# Designing a nanobody against sigma-24

A glutamine on one of the target's helices lies at the middle of this site, with aromatic residues on one side and acidic ones on another. The target is RNA polymerase subunit sigma-24 from Marinilabiliales, possibly just one domain of it. All structures and binding outcomes here are computed, and none comes from an experiment.

Target sequence: MLDTFQNIYKENYQTVYRVAQKLIRDEDTVADIIQEVFIYLHEKMEEGKVIQYPKSWLYRATYNKSIDYLKNKNRFQTIDTFEDCLEDENVLDESDLHKEIQCALSKLKAEEKFLVILYSEGLSYKELAEVTGIKFSSIGKTLSRALQKVQLELKNKHYELY

Starting nanobody: QVQLQESGGGLVQPGGSLRLSCAASGRISSSNVWSWFRQAPGKEREFVAVAFRRRDRAFYADSVQGRFTVSRDDAKNTVYLQMNSLKPEDTAVYYCAIVLFRRGRDAPEYWGQGTQVTVSS

In silico complex, binder last:
Amino acid sequence: MLDTFQNIYKENYQTVYRVAQKLIRDEDTVADIIQEVFIYLHEKMEEGKVIQYPKSWLYRATYNKSIDYLKNKNRFQTIDTFEDCLEDENVLDESDLHKEIQCALSKLKAEEKFLVILYSEGLSYKELAEVTGIKFSSIGKTLSRALQKVQLELKNKHYELY
Amino acid sequence: QVQLQESGGGLVQPGGSLRLSCAASGRISSSNVWSWFRQAPGKEREFVAVAFRRRDRAFYADSVQGRFTVSRDDAKNTVYLQMNSLKPEDTAVYYCAIVLFRRGRDAPEYWGQGTQVTVSS
């Protein structure tokens, strides 16, 4: 029997942080989410829960905390809820392409965005199903639909340049 | 760039106490996590404690739980490790580390040079 809290924290905090950064733009909120996720892990381990797949568990906890934050932000901060994309079609360079990708991701439902982010991190379809709760048989179809939405958003931004 | 400097190590008898300090120089973000690690001769570096700013939560390795206490002084950019009921098995070089959560791909992690703690009669 091996994984102690400190081993799980040390091995995973960078990955959890990277995923949270892709979901949440505010750095103070990202830091809070990371710490709350590991506090939650410790509480579960103190209750005697065996965490069989720590990375998958942490991804799911990160998702849930991030979604809770986003739902609360939308509920209480209506002025800031619509500042997820620039609508300026005239600025296209390396920095603007990165922003356009982030903007396209922001158009996805939170579950779809999470799936795409995890896929980009190299998770297998089995791991994706385990973390997201989507049936394994449906992962490919769900991911394909999410990626098509991203593709469409990127084409709409670049169509007039051709 | 952040530099960390540990102090407070030394020789102590079994059952005694020591208090380690670690001060950071340079710019540190308000969102940070302090940790203590130790390395005994011939062994790999092992975790001792982590101090989260969030809810002032701290977590300890089983071998030191109940004997060691980590605390933070954010105004002084300093973390402390109070070590009570010291045992010969606690003999090691003790290192502090800080993770800074700020904009970037990865959160940067900085380490001190270490301070020797020796517990022997």

Numbering runs sequentially along each chain, without an antibody scheme, making the central glutamine Gln35. Every mutation is in the binder, and each design is built on and compared with the running best.

## CDR2 and CDR3 against the helices

Problem: How does F52V, in CDR2, compare with the starting design?

Solution: It ranks far lower. The binder's Phe52 rests against target Tyr9, Gln35, Phe38 and Ile39, whereas the valine design cannot be placed with confidence. Valine is probably too short to span this largely hydrophobic patch.

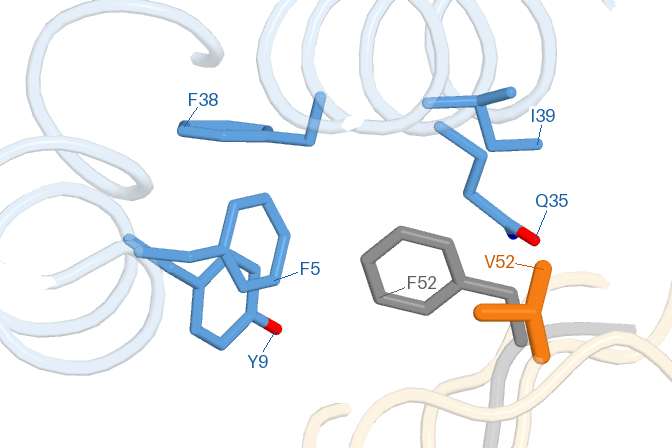
F52V laid onto the earlier pose near Tyr9, Gln35, Phe38 and Ile39, with the old side chain gray, the new one orange and target residues blue. Dashes in these pictures mark polar contacts in a single prediction; the text goes by what most predictions agree on, which may be fewer bonds.

Problem: What does V99T do in CDR3?

Solution: Predicted affinity is far higher, and this becomes the running best. Val99 leans on target Tyr13, which the similarly sized but polar threonine only grazes. Binder Arg57 gains a hydrogen bond to target His42, and Gly104 a backbone one to Tyr17. Salt bridges from binder Arg57 and Glu109 to target Glu43 and Lys10, respectively, disappear. These shifts do not clearly explain so large a gain.

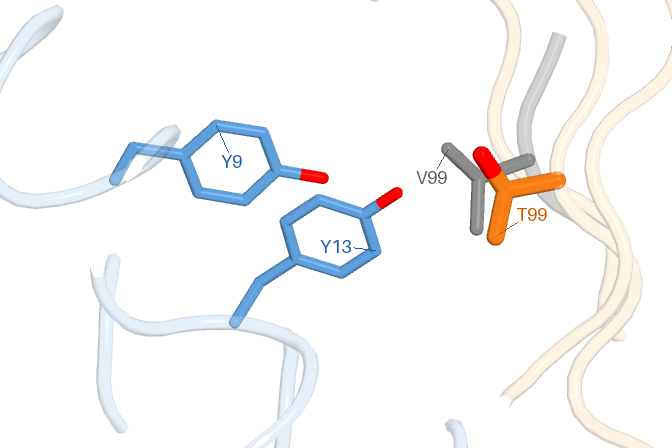
V99T beside target Tyr9 and Tyr13.

Problem: How does CDR3 respond to F101A+R103Q+G104F?

Solution: The design ranks far lower. Phe101 lies against target Tyr13, Tyr17, Ala31 and Ile34, but alanine reaches only Tyr17. Arg103 hydrogen-bonds to the target backbone at Gln21, Ile24 and Arg25, while glutamine finds no lasting partner. Phe104 touches target Gln14 and Arg18 but gives up glycine's backbone bonds to Tyr17 and Gln21. Any of these losses could contribute.

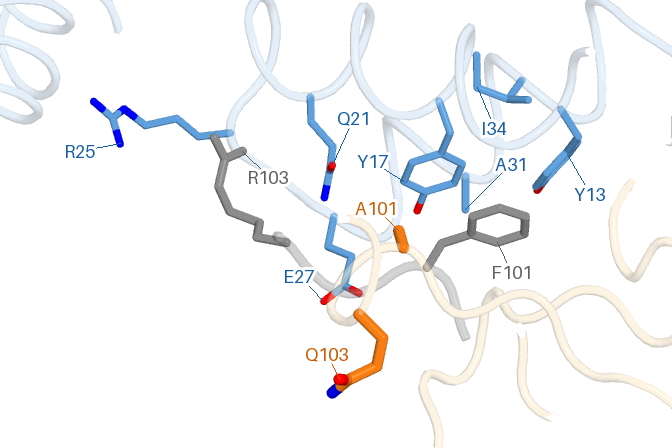
F101A and R103Q with target Tyr13, Tyr17, Gln21, Arg25, Glu27 and Ile34.

## Aromatic and charged side chains of the loops

Problem: Where does F52A+R55L+R105P rank?

Solution: Far lower, with no reliable pose. Alanine removes the Phe52 ring, and leucine cannot form Arg55's salt bridges to target Glu36 and Glu43. Proline constrains the CDR3 backbone where Arg105 only brushes the target. Their effects cannot be separated.

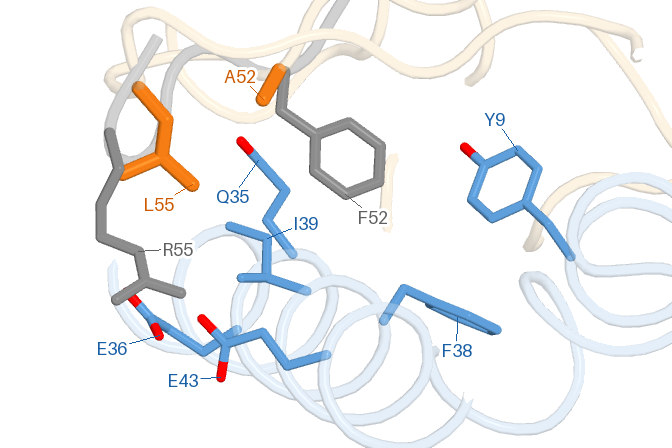
F52A and R55L laid onto the earlier pose near target Tyr9, Glu36, Phe38, Ile39 and Glu43.

Problem: What follows from R57N in CDR2?

Solution: Predicted affinity is far lower. Arg57 lies along target Ile39 and hydrogen-bonds to His42, and with asparagine the binding mode is uncertain. The shorter, neutral side chain may lack both the reach and the charge that suit this spot near target Glu43.

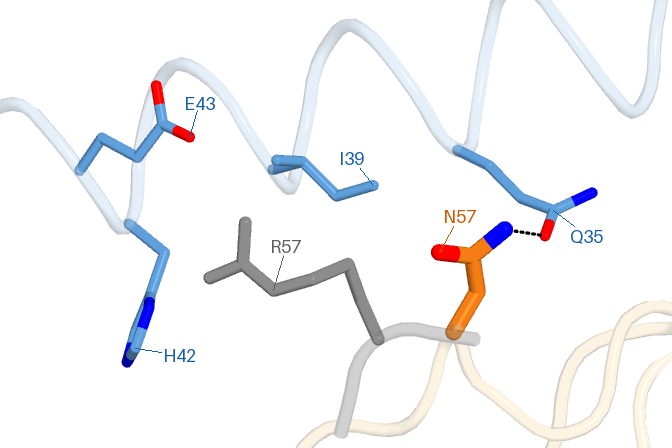
R57N with target Gln35, Ile39, His42 and Glu43.

Problem: How does R105F fare in CDR3?

Solution: It ranks far lower and yields no trustworthy pose. Arg105 only skims target Tyr17, Arg18 and Gln21, so its contacts do not account for the drop. A lightly engaged residue is not necessarily free to change.

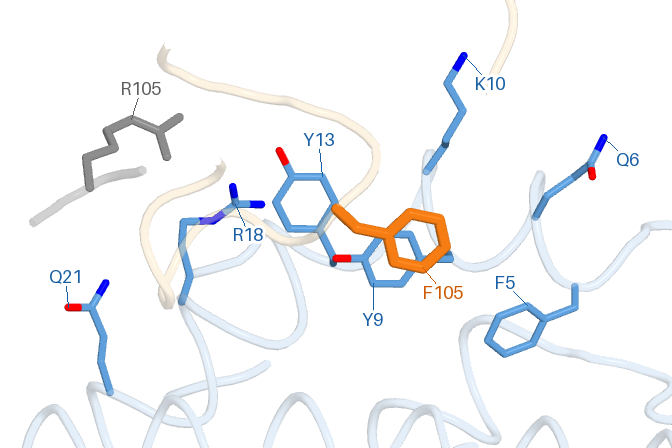
R105F laid onto the earlier pose, with target residues including Tyr13, Arg18 and Gln21.

Problem: What is the effect of F52Q?

Solution: Predicted affinity is far lower, and the complex is not confidently modelled. Glutamine is longer than valine, but its flexible, polar side chain is probably a poor substitute for a flat ring against target Tyr9, Phe38 and Ile39.

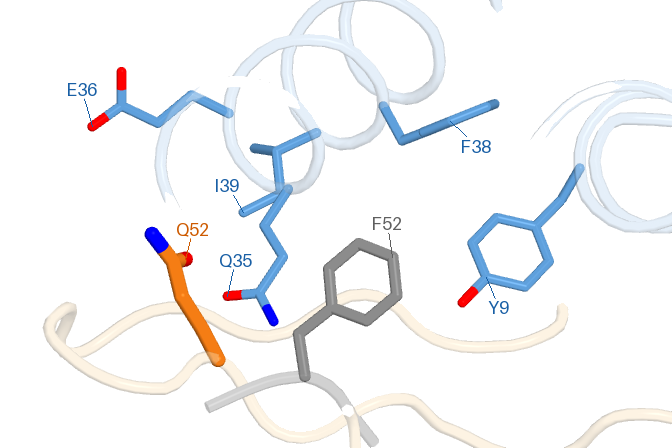
F52Q among target Tyr9, Gln35, Phe38 and Ile39.

Problem: How does F59M+R103K+D106S, spanning CDR2 and CDR3, compare?

Solution: It ranks lower. Met59 retains phenylalanine's contacts with target Phe5, Ile39 and His42. Lys103 still meets target Glu27, but loses arginine's hydrogen bonds to the target backbone and puts its positive charge near Arg25. Ser106 makes a backbone bond to target Tyr17 but lacks Asp106's salt bridge to Arg18. Poorer charge matching may contribute, though no mutation is isolated here.

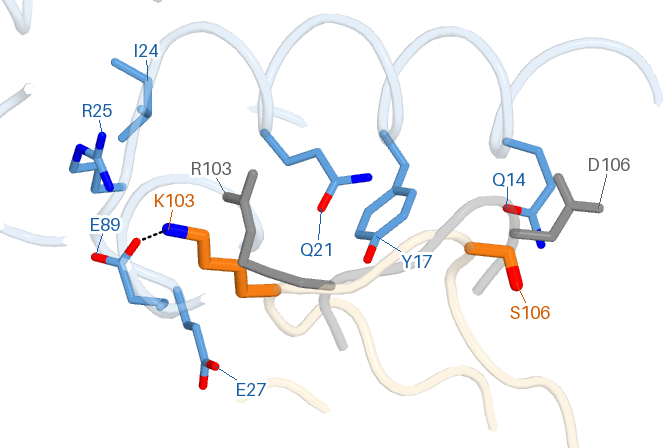
R103K and D106S with target Gln14, Tyr17, Gln21, Arg25 and Glu27.

## Around target Gln35 and Ile39

Problem: What happens with S31G+R53T+R54G, in CDR1 and CDR2?

Solution: Predicted affinity is far lower. Position 31 makes only slight contact before and after, and Thr53 preserves the backbone bond to target Gln35. Gly54, however, loses Arg54's contact with Gln35 and its salt bridges to Asp32 and Glu36. The pose shifts, and binder Val33 and Arg55 also lose contacts. The added glycines may loosen the loops, although the cause cannot be assigned to one mutation.

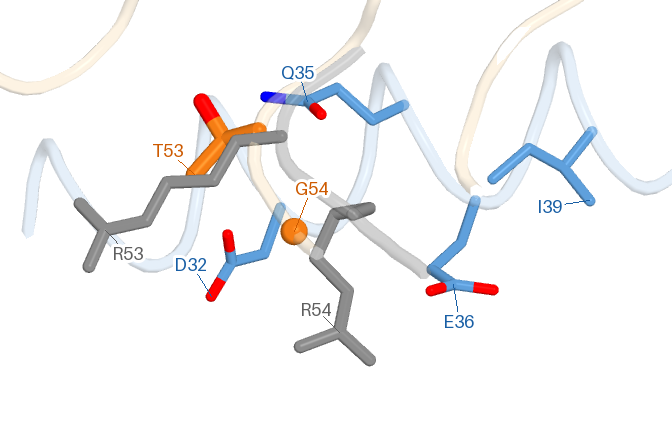
R54G and R53T facing target Asp32, Gln35, Glu36 and Ile39.

Problem: How does F59M do alone?

Solution: It ranks far lower, without a dependable pose. Flexible methionine may fit less firmly than a ring against target Phe5, Ile39 and His42. Yet it keeps those contacts in F59M+R103K+D106S, which falls less, and the contacts leave that difference unexplained.

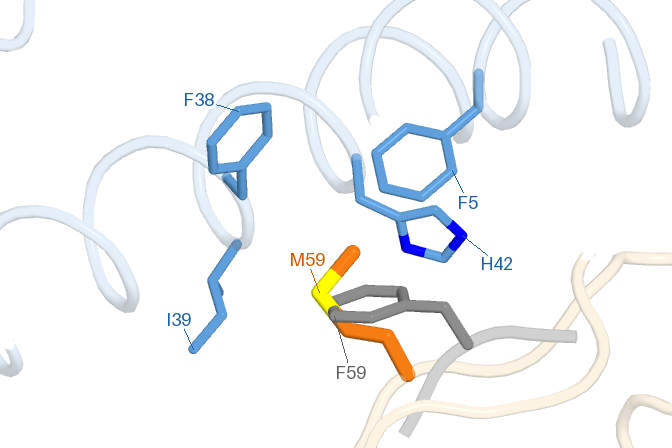
F59M near target Phe5, Phe38, Ile39 and His42.

Problem: What does V50T+F52W+R55S do to CDR2?

Solution: The design ranks far lower, and its placement is uncertain. Threonine adds polarity where Val50 touches target Tyr9, tryptophan enlarges the ring at 52, and serine removes the charge facing target Glu36 and Glu43. Crowding and lost salt bridges are both plausible causes.

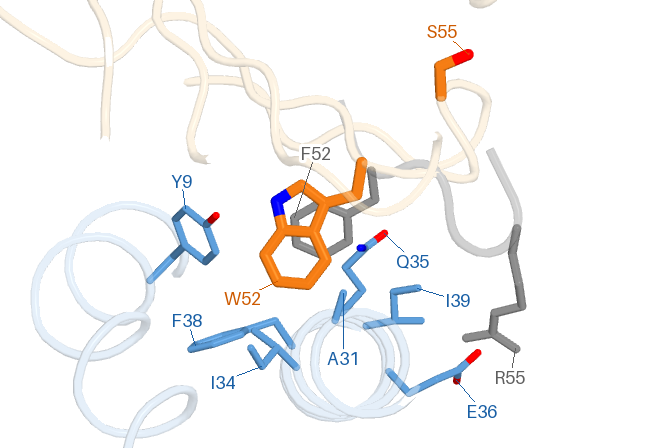
F52W and R55S laid onto the earlier pose near target Tyr9, Gln35, Glu36, Phe38 and Ile39.

Problem: What is the outcome of F59H?

Solution: Predicted affinity is far lower, and no convincing pose emerges. Histidine keeps a ring, but a smaller, more polar one. Together with the methionine results, this suggests that target Phe5 and Ile39 favor a partner that is both aromatic and nonpolar.

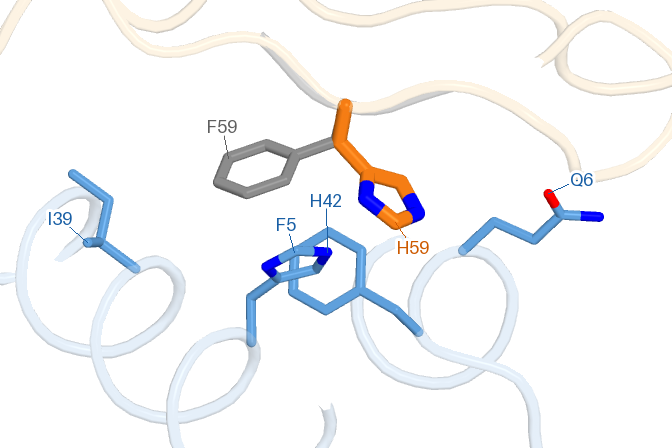
F59H laid onto the earlier pose beside target Phe5, Gln6, Ile39 and His42.

Problem: How does V50F+F52Y+G104V rank?

Solution: Far lower, with the binder's position unresolved. Phe50 adds bulk beside target Tyr9, Tyr52 adds a hydroxyl at the hydrophobic patch, and Val104 restricts a backbone that bonds to target Tyr17 and Gln21. Any could be responsible, so tyrosine at 52 is not judged alone.

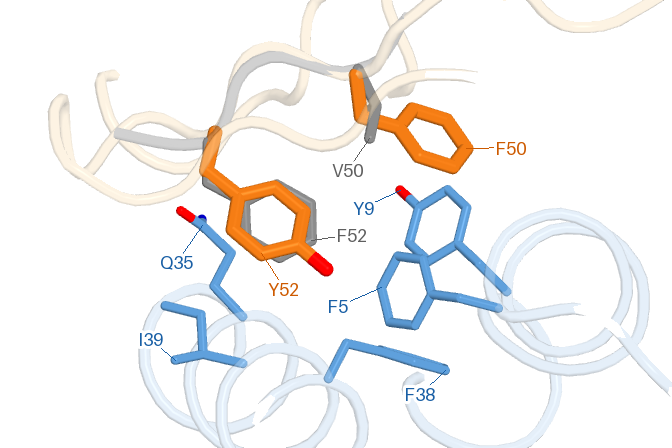
F52Y and V50F laid onto the earlier pose near target Phe5, Tyr9, Gln35, Phe38 and Ile39.

Problem: What does F52L do?

Solution: Predicted affinity is far lower. Leucine still touches target Gln35 and Ile39 but loses the aromatic Tyr9 and Phe38. Binder Arg55, Arg57 and Arg103 also lose bonds to target Glu43, His42 and Arg25, respectively. Hydrophobicity alone seems insufficient, and phenylalanine's size and flat shape probably matter too.

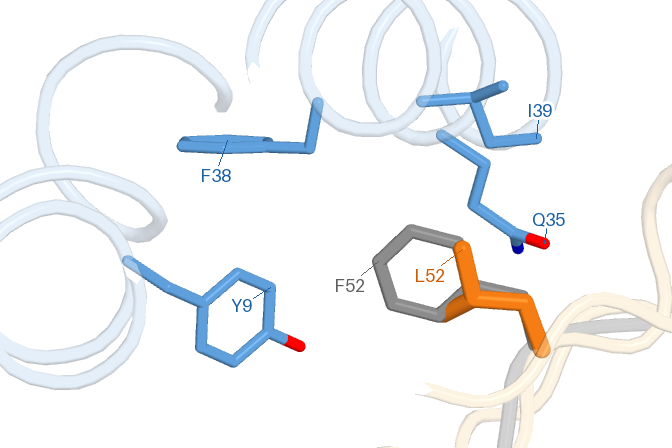
F52L among target Tyr9, Gln35, Phe38 and Ile39.

Problem: How does N32P+R54V+E109F, with a mutation in each CDR, compare?

Solution: It ranks higher and becomes the running best. Pro32, like asparagine, only grazes target Gln35. Val54 gives up arginine's salt bridges but keeps the backbone bond to Gln35 and nestles against Asp32, Gln35, Glu36 and Ile39. Phe109 replaces a hydrogen bond to target Tyr13 with nonpolar contact.

Binder Ser30 and Ser31 gain hydrogen bonds to target Asp28, Asp32 and Gln35, while Val50's contact with Tyr9 and the Arg57–His42 and Gly104–Tyr17 bonds are lost. Closer packing and a stiffer CDR1 may outweigh the losses, but no single mutation can take the credit.

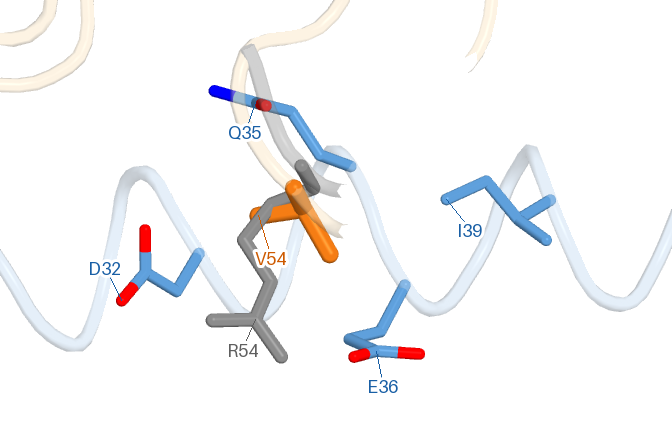
R54V against target Asp32, Gln35, Glu36 and Ile39.

## The whole interface

The best design overall carries V99T and N32P+R54V+E109F. It ranks far higher than the start, and its predicted interface is confident.

Final nanobody: QVQLQESGGGLVQPGGSLRLSCAASGRISSSPVWSWFRQAPGKEREFVAVAFRVRDRAFYADSVQGRFTVSRDDAKNTVYLQMNSLKPEDTAVYYCAITLFRRGRDAPFYWGQGTQVTVSS

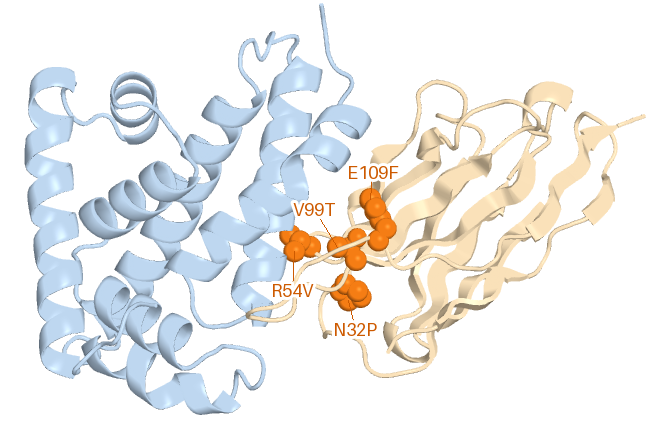
The final complex, with the target pale blue, the binder pale orange and side chains that differ from the start as orange spheres.

## What this target wants

The predictions favor phenylalanine at binder position 52, against target Tyr9, Gln35, Phe38 and Ile39, and at 59, against Phe5, Ile39 and His42. They also favor arginine at 57, along target Ile39, and at 105, which pairs with target Asp93 in the final model. Threonine is preferred to valine at 99, beside target Tyr13.

Support is less direct for positions changed only in combination. The best model has binder Phe101 and Phe109 against the target's tyrosine-bearing helix, Arg55 paired with Glu36 and Glu43, and Arg103 and Gly104 bonding near Gln21. Around target Gln35, it uses CDR1 serines and CDR2 backbone hydrogen bonds, with proline at 32 and a compact valine at 54, where a charge appears dispensable.

The predictions argue against smaller or more polar replacements at 52 and 59, asparagine at 57 and phenylalanine at 105. More tentatively, they discourage removing the side chain at 54, the ring at 101 or the arginines at 55 and 103, and adding bulk at 104.